Q: The starting design is an antibody Fv against Modifier of suppressor tRNAs, with each chain numbered sequentially.

Target: MYDVKRVIEICEEAYEKVEVVDMGNYTKIKTFYTKVCFFDEPCEMVCEYIVGVMESGIVVTRFKDKRMMVFKTIEEFSYWVGA

Starting design: VH: EVKLEESGGGLVQPGGSMKLSCAASGFLLIFLAMDWVRQSPEKGLEWVAEIDPKELGGAIHYAESVKGRFTVSRDDSKSSVYLQMNSLRAEDTGIYYCSGSNLDYWGQGTLVTVSA VL: QVVLTQSPGIMSASPGEKVTITCSASSSVYEVYWFQQKPGTSPKLWIYSTSKLASGVPARFRGSGSGTSYSLTISRMEAEDAATYYCQQDKGNKITFGGGTKLEIK

How does it sit?

A: All structures and binding effects here are computed, not measured. The heavy chain lies across the target's strands. Heavy-chain Phe31 nestles among target Ile50, Val51, Gly52, Met54, Val59 and Met68. Heavy-chain acids pair with the target's bases: Glu55 with Lys28, Glu50 and Asp52 with Lys66, and Asp104 with Arg67.

Q: Heavy-chain Asp52 forms a salt bridge with target Lys66. What does D52Q do?

A: It is predicted to diminish binding, so the starting design remains the baseline. No reliable pose emerges. Glutamine lacks the charge for that bridge, which may matter in this setting.

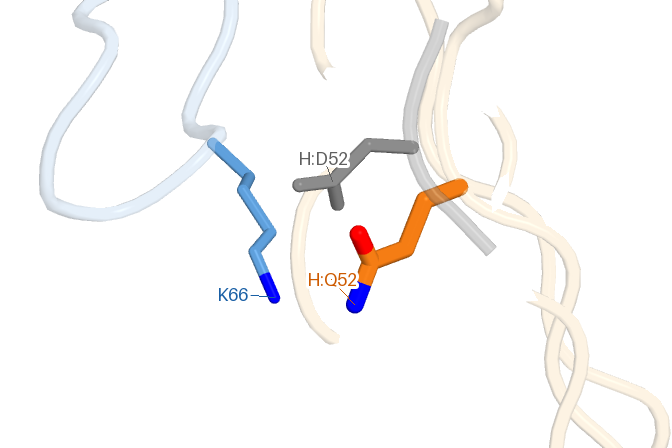
Heavy-chain D52Q near target Lys66, with the old side chain gray, the new one orange and the target blue. Dashes in these pictures mark polar contacts in a single prediction; the text goes by what most predictions agree on, which may be fewer bonds.

Q: What about heavy-chain L56R, where leucine rests against target Glu48, Ile50, Thr61 and Phe63?

A: Predicted binding falls sharply, and the baseline stays. The placement is uncertain, but a charged side chain probably suits this largely nonpolar patch poorly, even with Glu48 nearby.

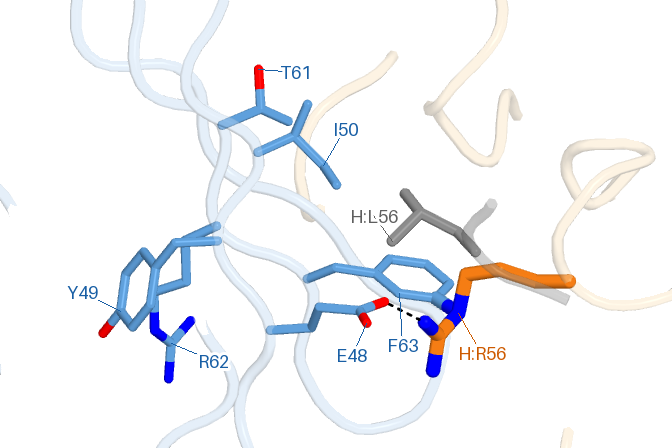
Heavy-chain L56R with target Ile50, Thr61, Phe63 and their neighbors.

Q: Heavy-chain Asn102 only grazes target Asp65, Lys66 and Arg67. How does N102Q fare?

A: This change is predicted to boost binding and joins the baseline. Gln102 lies against Lys66, while heavy-chain Ala33 loses that contact. The extra methylene likely supplies useful reach.

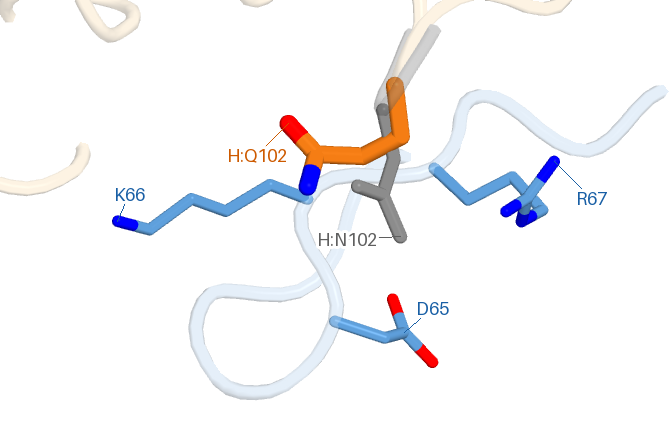
Heavy-chain N102Q beside target Asp65, Lys66 and Arg67.

Q: Heavy-chain Leu28 touches target Met54. What happens with L28N?

A: Binding is expected to diminish, so leucine stays. Asn28 still meets Met54, but a polar amide is probably a poorer partner for methionine. Heavy-chain Phe31 also trades target Met68 for Tyr26.

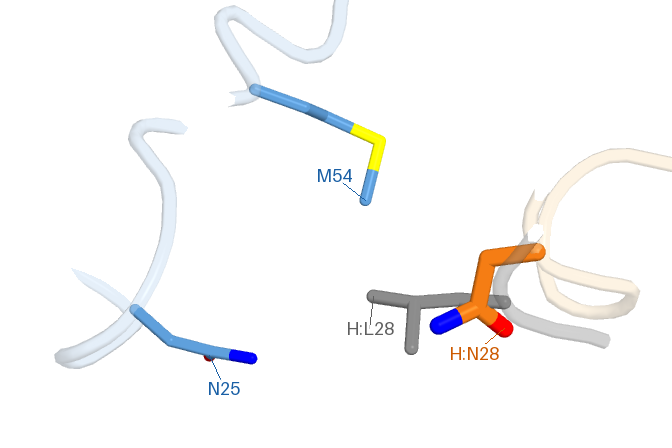
Heavy-chain L28N near target Asn25 and Met54.

Q: And heavy-chain L32M, where leucine leans on target Met68?

A: The prediction is a boost in binding, making this the baseline. Met32 keeps the contact, heavy-chain Val2 joins it on Met68, and the heavy-chain Gly26 backbone hydrogen-bonds to target Ser56. A few contacts elsewhere lapse, but flexible methionine may let the loop settle better overall.

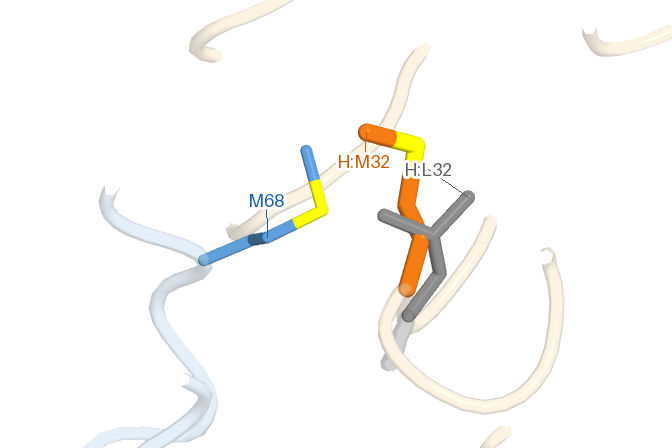
Heavy-chain L32M against target Met68.

Q: Heavy-chain Asp52 still bridges to target Lys66, and Pro53 has no lasting contact. What do D52Q and P53I do together?

A: They are predicted to boost binding, and both are carried forward. Gln52 merely brushes Lys66, and Ile53 skims target Ile50, Thr61 and Phe63. Heavy-chain Glu55 gains target Phe63, and Asp104 pairs with target Arg67. Replacing proline may relax the loop, though neither change can take sole credit. The Asp52 bridge appears dispensable here.

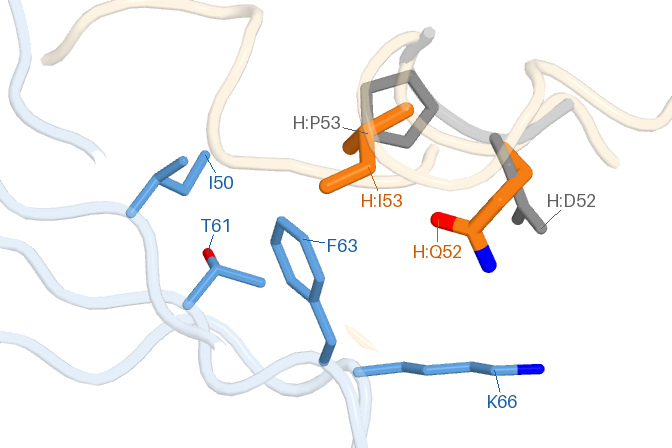
Heavy-chain D52Q and P53I with target Ile50, Thr61, Phe63 and Lys66.

Q: Heavy-chain Leu56 now touches target Phe63 and Lys66, while light-chain Tyr30 has no stable contact. How about L56F with Y30S?

A: This design is predicted to diminish binding and is set aside. Phe56 leaves Lys66 and spreads over target Tyr49, Ile50, Thr61, Arg62 and Phe63, while Ser30 stays clear. Heavy-chain Val2 loses target Met68, and Gly26 loses its backbone-to-backbone bond with target Ser56, suggesting that the Fv shifts.

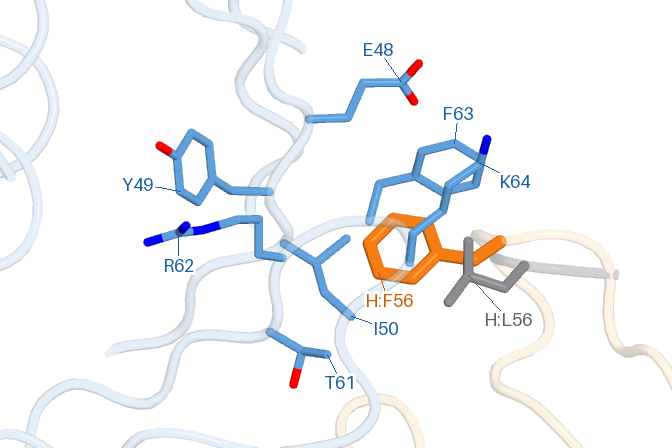
Heavy-chain L56F among target Tyr49, Ile50, Thr61, Arg62 and Phe63.

Q: Suppose heavy-chain L56F, at that same Phe63 and Lys66 contact, comes with heavy-chain D104E, whose aspartate bridges to target Arg67?

A: Predicted binding again diminishes, leaving the baseline unchanged. Glu104 keeps the bridge, Phe56 spreads much as before, and the same Val2 and Gly26 contacts disappear. The shared pattern hints that the ring's broad footprint costs grip elsewhere.

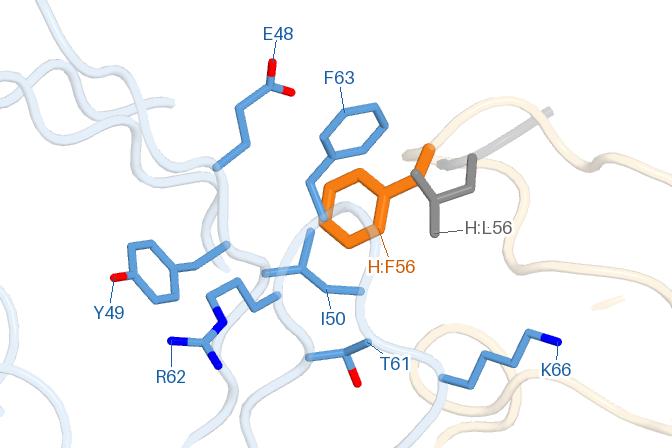
Heavy-chain L56F with target Ile50, Thr61, Phe63, Lys66 and surrounding residues.

Q: Heavy-chain Glu55 hydrogen-bonds to target Tyr26, bridges to Lys28 and touches Ile50 and Phe63. Heavy-chain Tyr105 rests on target Met68. What comes of E55Y with Y105M?

A: The pair is predicted to diminish binding greatly, so neither is kept. No dependable pose is found. Losing the charge opposite Lys28 is a plausible cause, but Y105M may contribute.

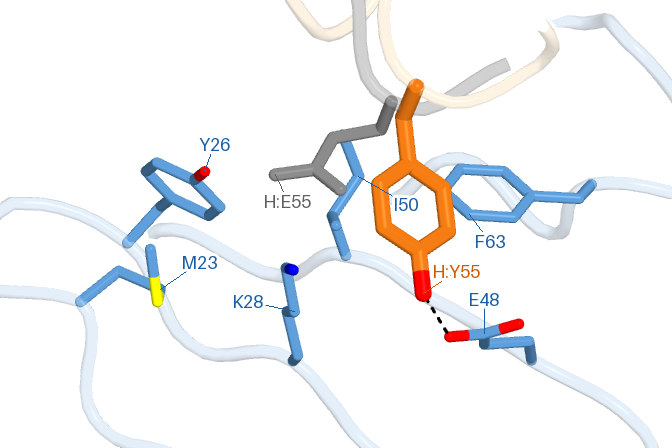
Heavy-chain E55Y near target Tyr26, Lys28, Ile50 and Phe63.

Q: Heavy-chain Ala33 has no steady partner, and Leu56 still meets target Phe63 and Lys66. What about A33N with L56F?

A: A boost in binding is predicted, and both enter the baseline. Phe56 now sits on target Thr61, Phe63 and Lys66, which Asn33 lightly touches. Heavy-chain Gln102 gains contact with Lys66 and a backbone hydrogen bond to target Arg67. Asn33 may help organize this region so that the ring fits, although it is never tried alone.

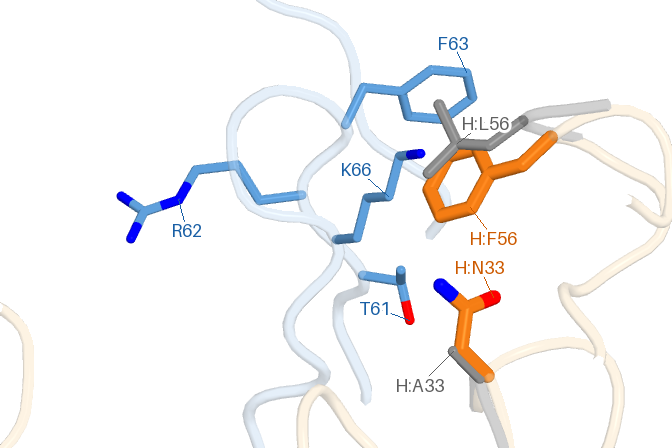
Heavy-chain L56F and A33N beside target Thr61, Arg62, Phe63 and Lys66.

Q: Heavy-chain Phe31 fills the patch around target Ile50, Met54 and Val59, and Ser101 hydrogen-bonds with target Arg67 and the Met68 backbone. How do F31A and S101E fare?

A: Computed binding drops steeply, and the baseline holds. There is no trustworthy pose. Alanine would leave the hydrophobic patch uncovered, and glutamate may crowd the serine's site; either could be responsible.

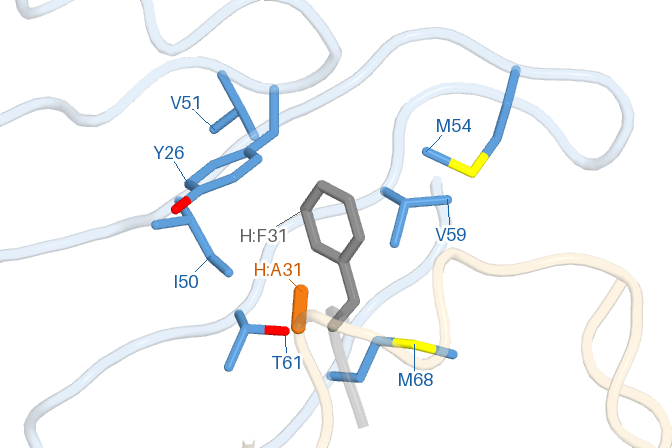
Heavy-chain F31A, laid onto the earlier design's pose, with target Tyr26, Ile50, Met54, Val59 and Met68.

Q: Heavy-chain Phe56 contacts target Thr61, Phe63 and Lys66, and Ser101 bonds to target Arg67 and Met68. What of F56L with S101V?

A: These are predicted to diminish binding severely and are dropped. The model cannot place the Fv with confidence. Leucine serves in earlier baselines, so suspicion leans toward valine, which is branched and has no hydroxyl.

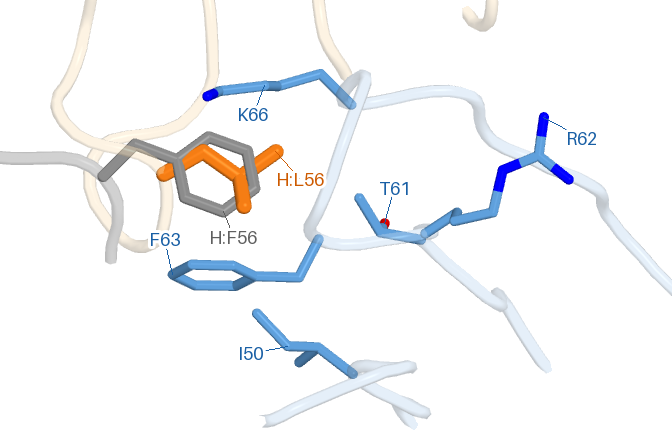
Heavy-chain F56L with target Ile50, Thr61, Arg62, Phe63 and Lys66.

Q: Heavy-chain Phe31 covers its hydrophobic patch, while light-chain Tyr33 just grazes target Arg67. What follows from F31T with Y33S?

A: A large loss of binding is predicted, so both are discarded. Thr31 keeps target Tyr26, Ile50 and the backbone bond to Thr61, but loses Val51, Gly52, Met54, Val59 and Met68. Ser33 still grazes Arg67. The missing ring is the likelier cause.

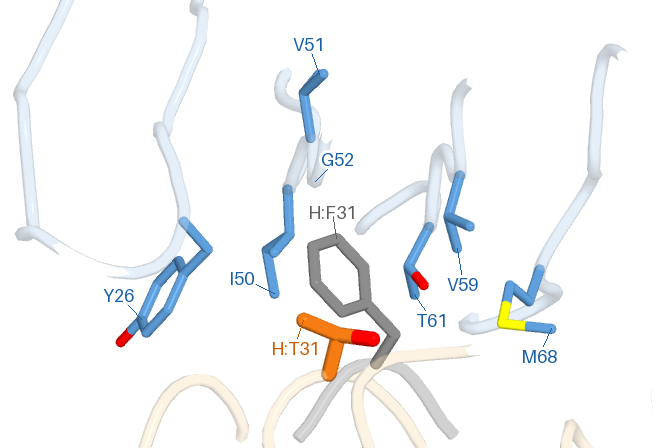
Heavy-chain F31T among target Tyr26, Ile50, Val51, Val59, Thr61 and Met68.

Q: Heavy-chain Ser101 bonds to target Arg67 and Met68, and Tyr105 lies on Met68. What about S101A with Y105M?

A: Together they are expected to diminish binding, and the baseline stands. Ala101 touches Met68 but makes neither hydrogen bond, Met105 hardly reaches it, and heavy-chain Gln102 loses its bond to Arg67. Both the hydroxyl and the ring may help seat this loop.

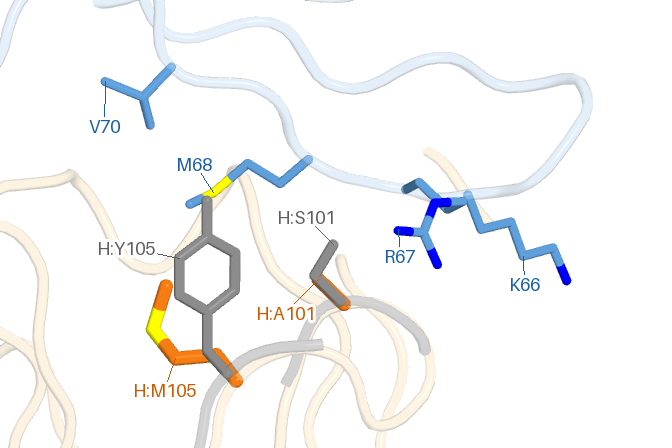
Heavy-chain S101A and Y105M near target Lys66, Arg67, Met68 and Val70.

Q: And heavy-chain S101D alone, at that same site on target Arg67 and Met68?

A: It is predicted to diminish binding markedly, so serine stays. Asp101 keeps the serine's contacts, which therefore do not explain the result. Burying a charge beside the target's backbone may be costly, and heavy-chain Val2, Phe31 and Gln102 each lose a contact.

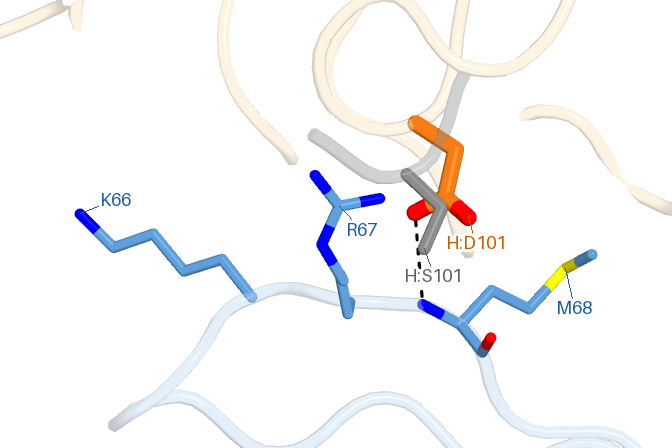
Heavy-chain S101D beside target Lys66, Arg67 and Met68.

Q: Which design is best overall?

A: The one carrying heavy-chain L32M, A33N, D52Q, P53I, L56F and N102Q. It is predicted to bind far better than the start, with a confidently modelled interface.

Final design: VH: EVKLEESGGGLVQPGGSMKLSCAASGFLLIFMNMDWVRQSPEKGLEWVAEIQIKEFGGAIHYAESVKGRFTVSRDDSKSSVYLQMNSLRAEDTGIYYCSGSQLDYWGQGTLVTVSA VL: QVVLTQSPGIMSASPGEKVTITCSASSSVYEVYWFQQKPGTSPKLWIYSTSKLASGVPARFRGSGSGTSYSLTISRMEAEDAATYYCQQDKGNKITFGGGTKLEIK

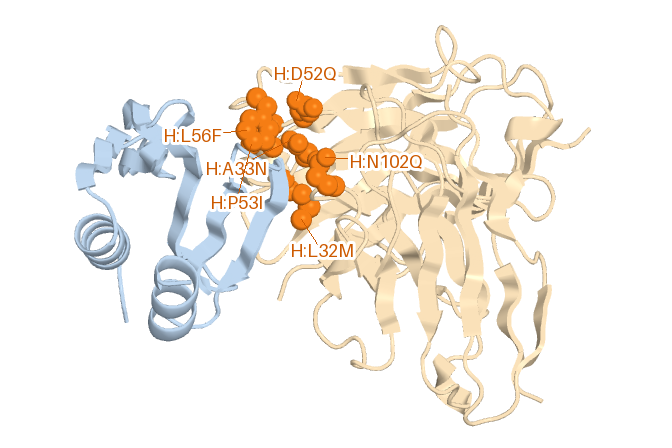
The final complex, with the target pale blue, the binder pale orange and the changed side chains as orange spheres.

Q: What does this target want from a binder?

A: The predictions favor hydrophobic cover from the heavy chain: an aromatic ring at 31 over the target's strands, leucine at 28 on target Met54, and Met32 and Tyr105 around target Met68. They favor small, neutral, hydrogen-bonding serine at heavy-chain 101 and glutamine's reach at 102. The acids at heavy-chain 55 and 104 remain paired with target Lys28 and Arg67, though their value is never isolated.

Some heavy-chain choices depend on their neighbors: Gln52 is favored alongside Ile53, and Phe56 alongside Asn33. The predictions argue against shrinking heavy-chain Phe31, making position 28 polar, or placing arginine at 56 or an acid at 101.